The binder covered a mostly helical surface of its target, a TlpA family protein disulfide reductase from Thermoactinomycetaceae. The patch comprised the C-terminal helix, part of a second helix and nearby loop residues.

Target sequence: MKATEFSLPDLSGKIHQLGNYRGQIVWLEFWVSWCAACQVSLSNRNVLYCSLNTREVAFLTINVTGREANPDRVRDFIKRAGFQFPVLCDRGTETYDAYNISSVPADVLITPQGEIHGIYDETVPLTSIIQEVGFLLSKS

Starting nanobody (VHH) sequence: QVQLVESGGGLVQAGGSLRLSCAASGFSGEIYLMAWYRQAPGKEREWVAAIFLGNGETKYADSVKGRFTISRDNAKNTVYLQMNSLKPEDTAVYYCYVFNLQRYWGQGTQVTVSA

Computed backbone of the complex, before any changes:
Amino acid sequence: MKATEFSLPDLSGKIHQLGNYRGQIVWLEFWVSWCAACQVSLSNRNVLYCSLNTREVAFLTINVTGREANPDRVRDFIKRAGFQFPVLCDRGTETYDAYNISSVPADVLITPQGEIHGIYDETVPLTSIIQEVGFLLSKS
Amino acid sequence: QVQLVESGGGLVQAGGSLRLSCAASGFSGEIYLMAWYRQAPGKEREWVAAIFLGNGETKYADSVKGRFTISRDNAKNTVYLQMNSLKPEDTAVYYCYVFNLQRYWGQGTQVTVSA
Repeated sequence: MKATEFSLPDLSGKIHQLGNYRGQIVWLEFWVSWCAACQVSLSNRNVLYCSLNTREVAFLTINVTGREANPDRVRDFIKRAGFQFPVLCDRGTETYDAYNISSVPADVLITPQGEIHGIYDETVPLTSIIQEVGFLLSKS
Repeated sequence: QVQLVESGGGLVQAGGSLRLSCAASGFSGEIYLMAWYRQAPGKEREWVAAIFLGNGETKYADSVKGRFTISRDNAKNTVYLQMNSLKPEDTAVYYCYVFNLQRYWGQGTQVTVSA
């Protein structure tokens, strides 16, 4: 299934388009700042992000701004946590809805060809997602 | 020092069997995935089989399903490819692949299946 295109600003205002990542595995995480499970998930992914080869795997997070109680707190949340990964800002819930995400945190793996490989909720261990990344890398 | 050592290749008649081994050593981190690829002369490298070391799940290319079995030695970072009912089109260099957040490829072992 082809992944829905998006064009979203990060916290600095830089626009990220899904199509610009062709040739890379794209790993998305959808999240909101008030969600405790998201905070744990992002912390674990931040450690991983610092070890990943970013030329082969683009790890991007999408803050679901339409589900934030106070979107202004997102910038401070990221600054206080010291997260190094990109934070993209959804337009309300537009991208969240287009990917049929029903809860956060949720991870999406997209192939170098722009097709959805899998969508994972919080019950899927991080190691399972890492294994799928390794498999996708072996095929490219 | 990271090493991937393939062994078990050779010449076999069609319908025969071979067992390939890949021993992985020198890795400082967790190995998440081991897989086999093959490359025939003049063709692109193609995936054959994979084993996910976290849960033991296995996957196979359609061309080898029912004939090849990937397995692991739990005491070692060693993975096997049991190849049964071999066909001449299985002739290729077989490569081991390891993923531990980085990609690693072995040097390959030749499998030749004569008609």

Numbering runs sequentially along each chain and follows no antibody scheme. Every structure and every verdict on binding here came from computation, not experiment. A script chose the substitutions, all in the binder, and each trial was built on and compared with the current lead, initially the starting design.

## Trial 1: Leu33Val, Phe52Gly, Asn55Ser and Asn100Ser

Leu33Val in CDR1, Phe52Gly and Asn55Ser in CDR2, and Asn100Ser in CDR3 together ranked better, and the variant became the current lead. Val33 kept leucine's contacts with target Gly134 and Phe135 and added Gln131. Gly52 gave up the ring's packing against target Gln131, Glu132 and Phe135, while Ser55 formed hydrogen bonds to Gln131, which asparagine had only grazed. Position 100 had no lasting contact in either form.

The gain came despite the loss of a salt bridge from binder Lys59 to target Glu132, and no single substitution could be credited with it.

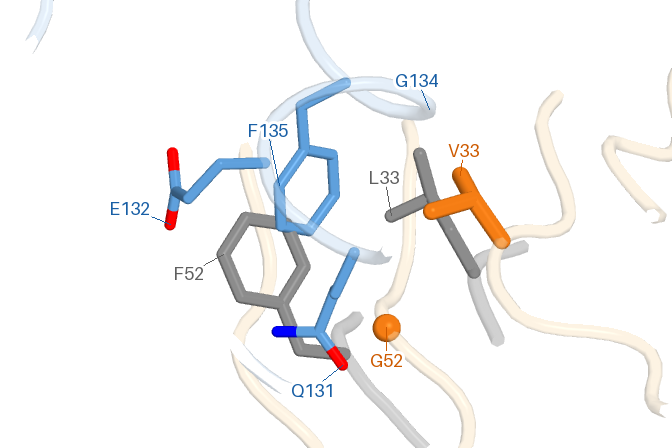
Leu33Val and Phe52Gly beside target Gln131, Glu132, Gly134 and Phe135, with old side chains in gray, new ones in orange and target residues in blue. These views use one predicted model apiece and draw its polar contacts as dashes; the description keeps to bonds found in a majority of the models.

## Trial 2: Leu101Gly

With Leu101Gly in CDR3, the design was predicted to bind more weakly, so leucine stayed. It had rested against target Leu48 and Ile130, whereas glycine made a backbone-to-backbone hydrogen bond with target Asn53. That bond apparently could not repay the loss of hydrophobic packing across the two helices.

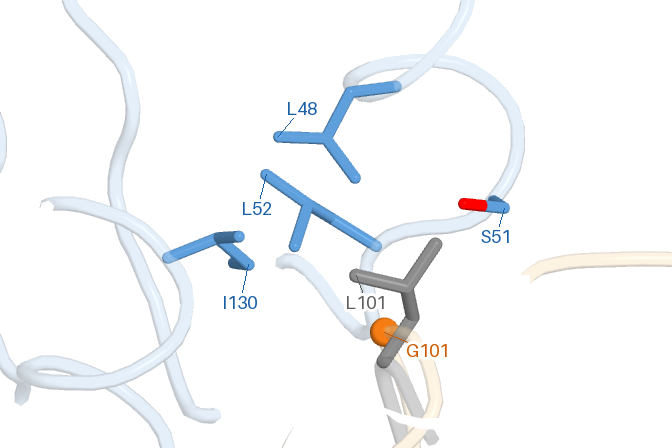
Leu101Gly with target Leu48, Ser51, Leu52 and Ile130.

## Trial 3: Tyr32Ala, Ile51Leu, Gly52Ser and Leu53Val

Combining Tyr32Ala in CDR1 with Ile51Leu, Gly52Ser and Leu53Val in CDR2 ranked far worse, and the set was dropped. The variant could not be placed reliably on the target, so its contacts were unknown. In the current lead, Tyr32 lay against target Thr127 and Ile130, while the three CDR2 residues only brushed Gln131 or Phe135. Removing the ring was a plausible cause, but this trial did not isolate it.

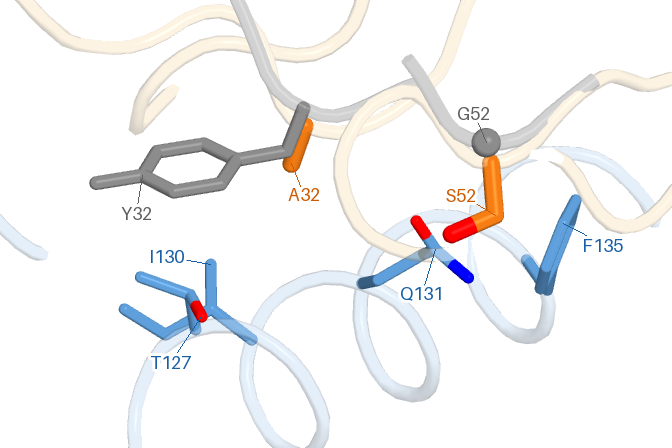
Tyr32Ala and Gly52Ser laid onto the earlier design's pose, near target Thr127, Ile130, Gln131 and Phe135.

## Trial 4: Gln102Ile

Gln102Ile in CDR3 left the ranking about the same and was not kept. Glutamine had skimmed target Ser51 and Asn53, and isoleucine skimmed only Ser51. A hydrophobic side chain probably had little to bury at this edge of the interface.

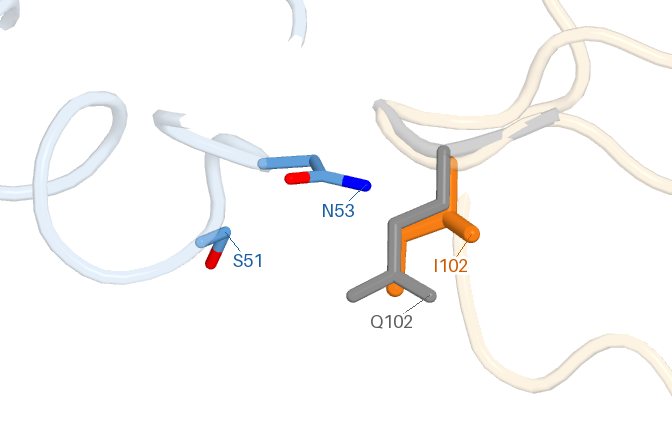
Gln102Ile next to target Ser51 and Asn53.

## Trial 5: Gly54Leu

The CDR2 substitution Gly54Leu was predicted to bind more tightly and joined the current lead. Glycine had made only slight contact with target Gln131. Leucine reached target Thr127, and the backbones of binder residues 53 and 54 both formed hydrogen bonds to Gln131. The side chain seemed to add useful packing while settling the loop against the helix.

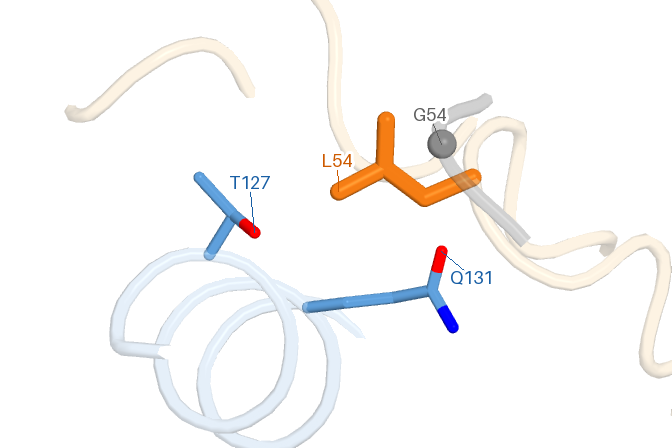
Gly54Leu with target Thr127 and Gln131.

## Trial 6: Tyr97Asn

Tyr97Asn in CDR3 ranked better and was carried forward. Tyrosine had pressed against target Ser138, yet asparagine made no persistent contact. Elsewhere, binder Phe99 regained a contact with target Val133, while binder Lys59 came near the similarly charged target Lys139. These shifts did not clearly explain the gain, although removing a bulky ring may have let its neighbours seat better.

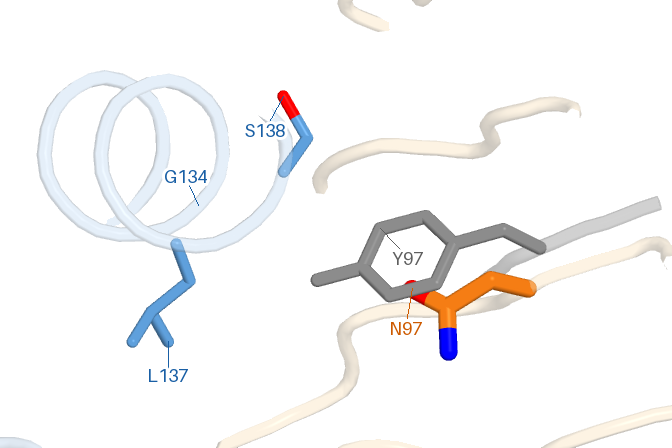
Tyr97Asn near target Gly134, Leu137 and Ser138.

## Trial 7: Phe99Tyr

Predicted binding was essentially unchanged by Phe99Tyr in CDR3, and phenylalanine remained. Its ring had covered target Ile130, Val133, Gly134 and Leu137, and tyrosine kept all but Ile130. Either ring appeared to suit this nonpolar stretch, with no evident benefit from the hydroxyl.

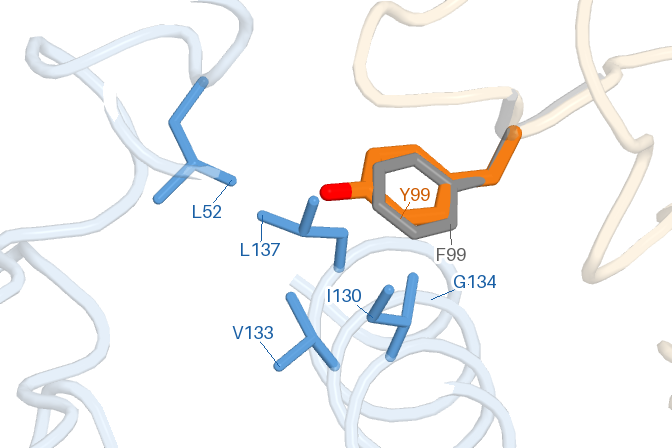
Phe99Tyr among target Leu52, Ile130, Val133, Gly134 and Leu137.

## Trial 8: Tyr32Phe

Tyr32Phe in CDR1 ranked about level with the current lead, which kept its tyrosine. Both rings lay against target Thr127 and Ile130, suggesting that the hydroxyl contributed little.

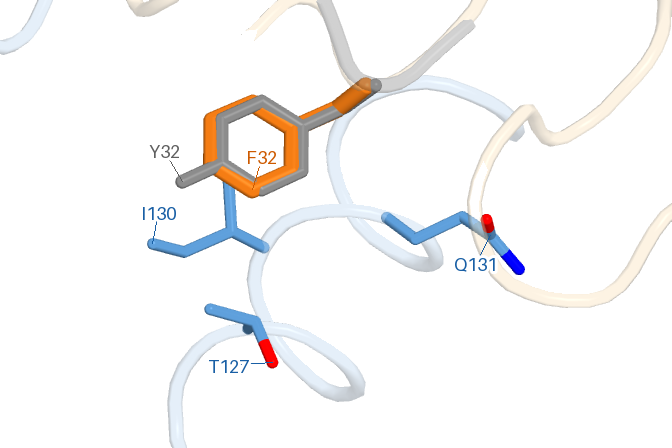
Tyr32Phe beside target Thr127, Ile130 and Gln131.

## Trial 9: Ala35Pro, Ala50Glu, Ser55Gly and Leu101Lys

A variant carrying Ala35Pro in CDR1, Ala50Glu and Ser55Gly in CDR2, and Leu101Lys in CDR3 ranked far worse and was set aside. No trustworthy model of the complex emerged.

Each change carried a risk. Proline could distort the strand at position 35, near target Ser138, and glycine removed the hydroxyl beside target Gln131. Charges replaced Ala50, which had touched target Phe135, and Leu101, which by then rested on target Ser51, Leu52 and Ile130. The blame could not be divided among them.

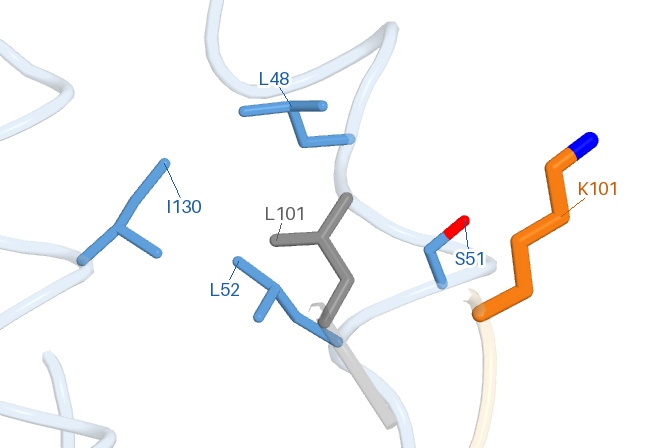
Leu101Lys laid onto the earlier design's pose, with target Leu48, Ser51, Leu52 and Ile130.

## Trial 10: Arg103Tyr

Arg103Tyr in CDR3 was predicted to bind far more weakly, and arginine was retained. Both residues lay against target Leu137 and hydrogen-bonded to its backbone, but only arginine formed a salt bridge with target Glu56. Binder Phe99 also slipped off target Ile130, though that had been tolerated in trial 7. The missing charge pair was therefore the likelier explanation.

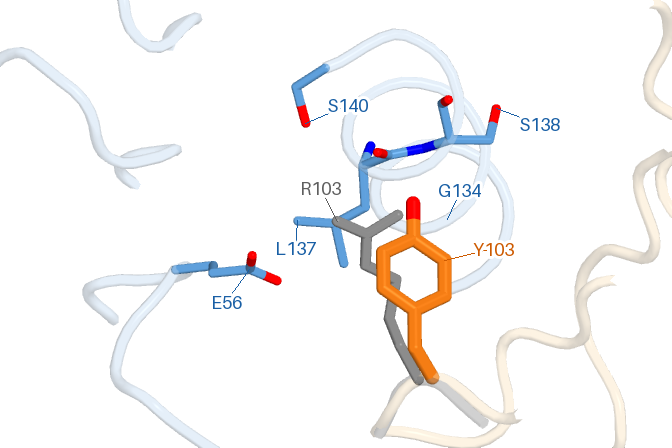
Arg103Tyr with target Glu56, Gly134, Leu137, Ser138 and Ser140.

## Trial 11: Leu53Ile

Leu53Ile in CDR2 made no real difference to the ranking and was not adopted. Both isomers merely grazed target Gln131, which probably left little to distinguish them. The backbone hydrogen bond from binder Leu54 to Gln131 disappeared at no apparent cost.

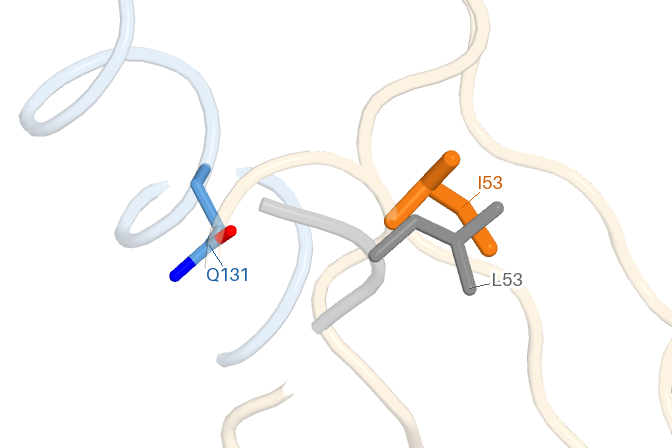
Leu53Ile beside target Gln131.

## Trial 12: Leu101Phe

Leu101Phe ranked worse, leaving the current lead in place. The CDR3 ring kept leucine's contacts with target Ser51 and Leu52, reached Leu48, and came with a backbone hydrogen bond to Asn53. However, both it and binder Phe99 lost touch with target Ile130. As with glycine here, new contacts on the Asn53 side did not seem to make up for leaving Ile130.

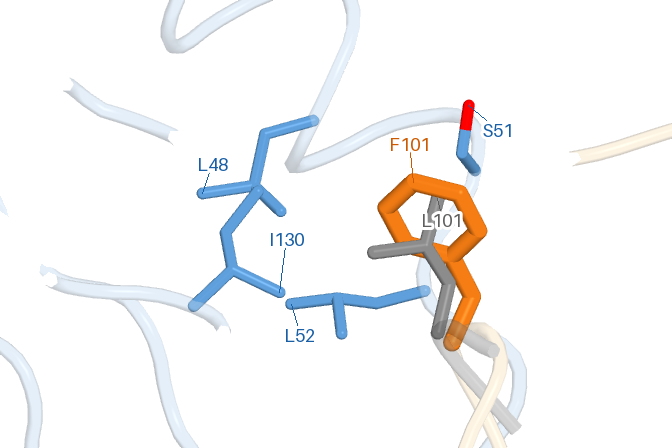
Leu101Phe among target Leu48, Ser51, Leu52 and Ile130.

## Trial 13: Gly52Asp

On its own, Gly52Asp in CDR2 ranked far worse and was discarded. Glycine had sat lightly against target Gln131 and Phe135, and the variant had no dependable binding arrangement to inspect. A carboxylate might have been poorly accommodated so near the Phe135 ring and the acidic target Glu132.

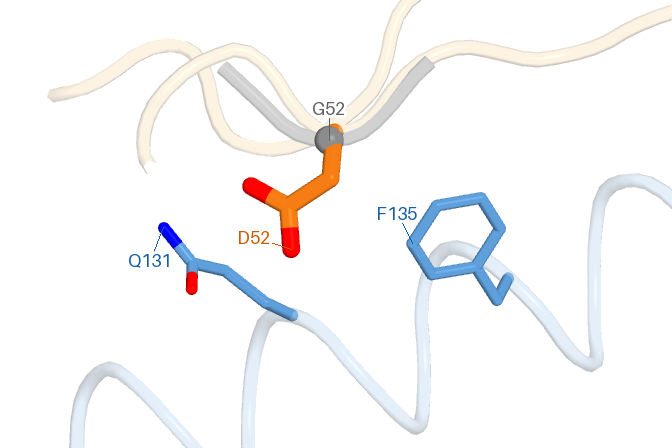
Gly52Asp near target Gln131 and Phe135.

## Trial 14: Tyr32Ser

Far weaker binding was predicted for Tyr32Ser, so it went no further. In this CDR1 position, serine touched target Ile130 and Gln131 but lost tyrosine's contact with Thr127. Binder Phe99 also shifted from target Ile130 and Val133 toward Ser138. The ring may thus have both covered the helix and helped to position CDR3.

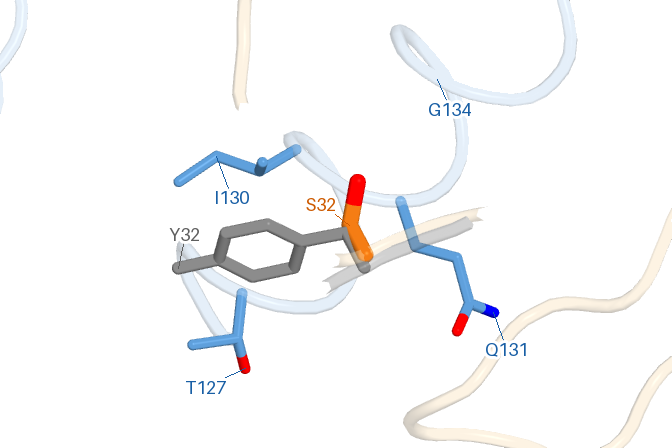
Tyr32Ser with target Thr127, Ile130, Gln131 and Gly134.

## Trial 15: Gly52Leu

Gly52Leu ranked far worse, and glycine again stayed in CDR2. Leucine fitted against target Gln131 and Phe135 more closely than glycine had, but binder Val33, Ala50 and Glu57 all lost contact with Phe135. The added bulk probably held the target's ring away from these partners, so a local gain in packing came at a wider cost.

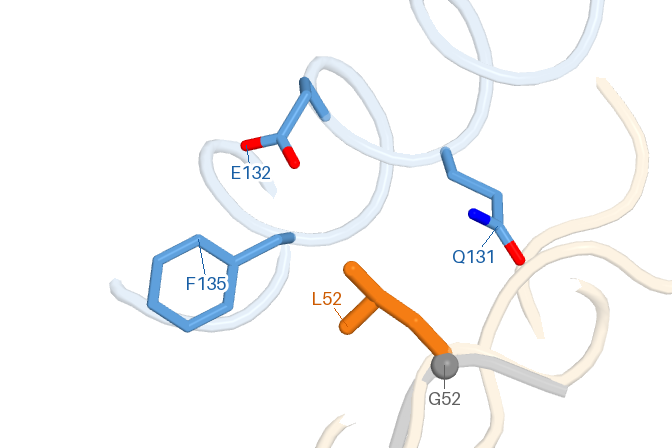
Gly52Leu beside target Gln131, Glu132 and Phe135.

## Trial 16: Tyr32Leu

Substituting Tyr32Leu gave far weaker predicted binding, and the current lead was unchanged. Leucine kept the contact with target Ile130 but, like serine, missed Thr127. Since phenylalanine had been tolerated, this CDR1 site appeared to need the reach and flat face of an aromatic ring, beyond hydrophobicity alone.

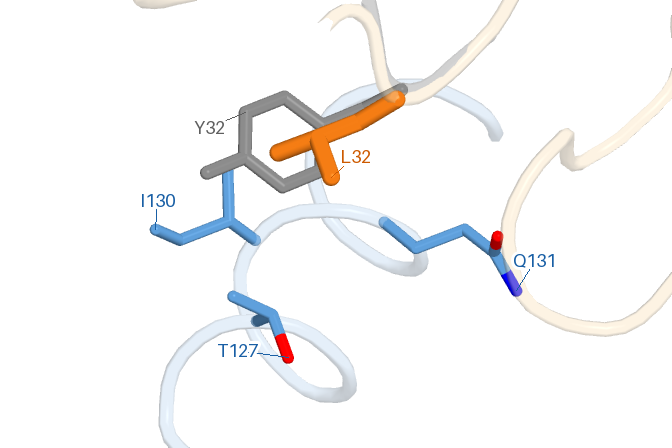
Tyr32Leu near target Thr127, Ile130 and Gln131.

## Trial 17: Gly52Leu, Ser55Asn, Asn97Tyr and Ser100Asn

Gly52Leu and Ser55Asn in CDR2, with Asn97Tyr and Ser100Asn in CDR3, ranked far worse and were not kept. Leu52 again met target Gln131 and Phe135, while Asn55 lost serine's hydrogen bonds to Gln131. Tyr97 touched target Ser138 and hydrogen-bonded to the backbone of Gly134 and Ser138, and position 100 still had no stable partner. Gly52Leu alone had already caused a large drop, so the three reversions to starting residues could not be judged separately.

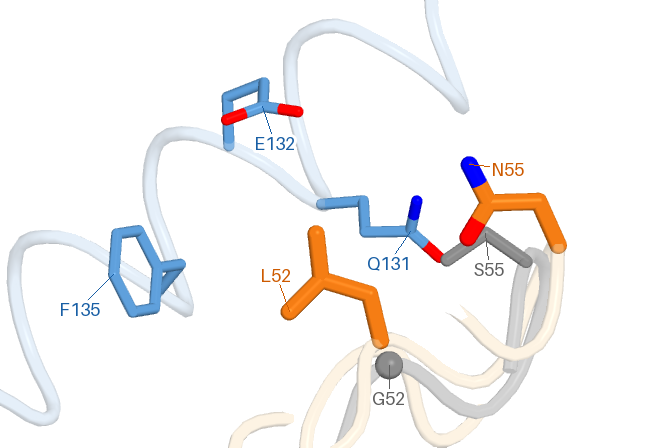
Gly52Leu and Ser55Asn with target Gln131, Glu132 and Phe135.

## Trial 18: Ala35Thr

Ala35Thr in CDR1 ranked about the same and was not taken up. Threonine rested against target Ser138, which alanine had only brushed, and binder Trp47 gained a hydrogen bond to that serine. There seemed to be room for a slightly larger side chain, but no clear reward.

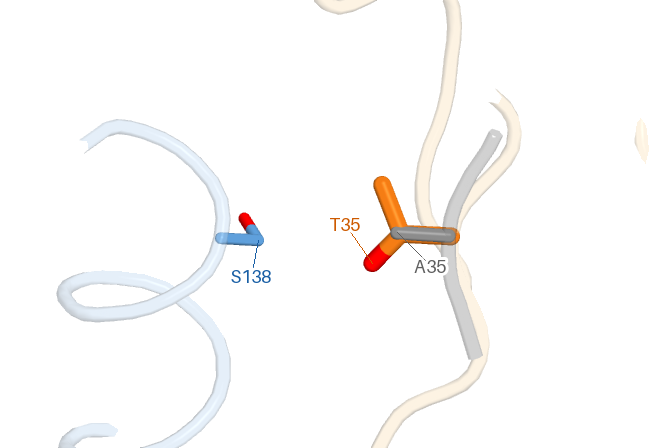
Ala35Thr next to target Ser138.

## The resulting design

The best design overall was the lead from trial 6, carrying Leu33Val, Phe52Gly, Gly54Leu, Asn55Ser, Tyr97Asn and Asn100Ser. It ranked far better than the start, and its interface was predicted with confidence.

Final sequence: QVQLVESGGGLVQAGGSLRLSCAASGFSGEIYVMAWYRQAPGKEREWVAAIGLLSGETKYADSVKGRFTISRDNAKNTVYLQMNSLKPEDTAVYYCNVFSLQRYWGQGTQVTVSA

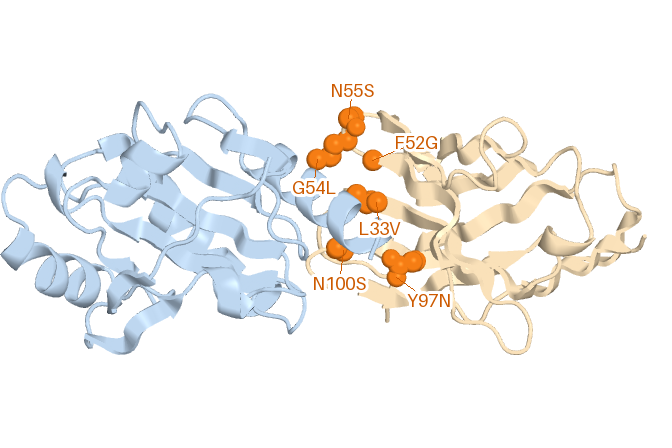
The whole final complex, with the target in pale blue, the binder in pale orange and side chains that differ from the start as orange spheres.

## What the target wants from a binder

The predictions favored nonpolar cover along the target's C-terminal helix. Binder position 32 needed an aromatic ring spanning target Thr127 and Ile130, and either Phe or Tyr served at position 99, over Val133, Gly134 and Leu137. Leucine helped at position 54, against target Thr127, and outranked glycine and phenylalanine at position 101, where it linked Ile130 to the second helix.

Around target Phe135, the models favored leaving room, with glycine at binder position 52 and Val33 and Ala50 touching the ring. Among polar contacts, the pairing of binder Arg103 with target Glu56 had the strongest support. Binder Ser55 hydrogen-bonded to target Gln131, and framework Tyr37 and Trp47 met the end of the helix, but none of these three was tested alone. Asparagine was preferred to tyrosine at position 97 despite making less contact, while the single changes at positions 35, 53 and 102 mattered little.

The predictions argued against serine or leucine at binder position 32, aspartate or leucine at 52, and giving up the positive charge at 103. They also warned against accepting a new contact that displaced existing packing on target Ile130 or Phe135.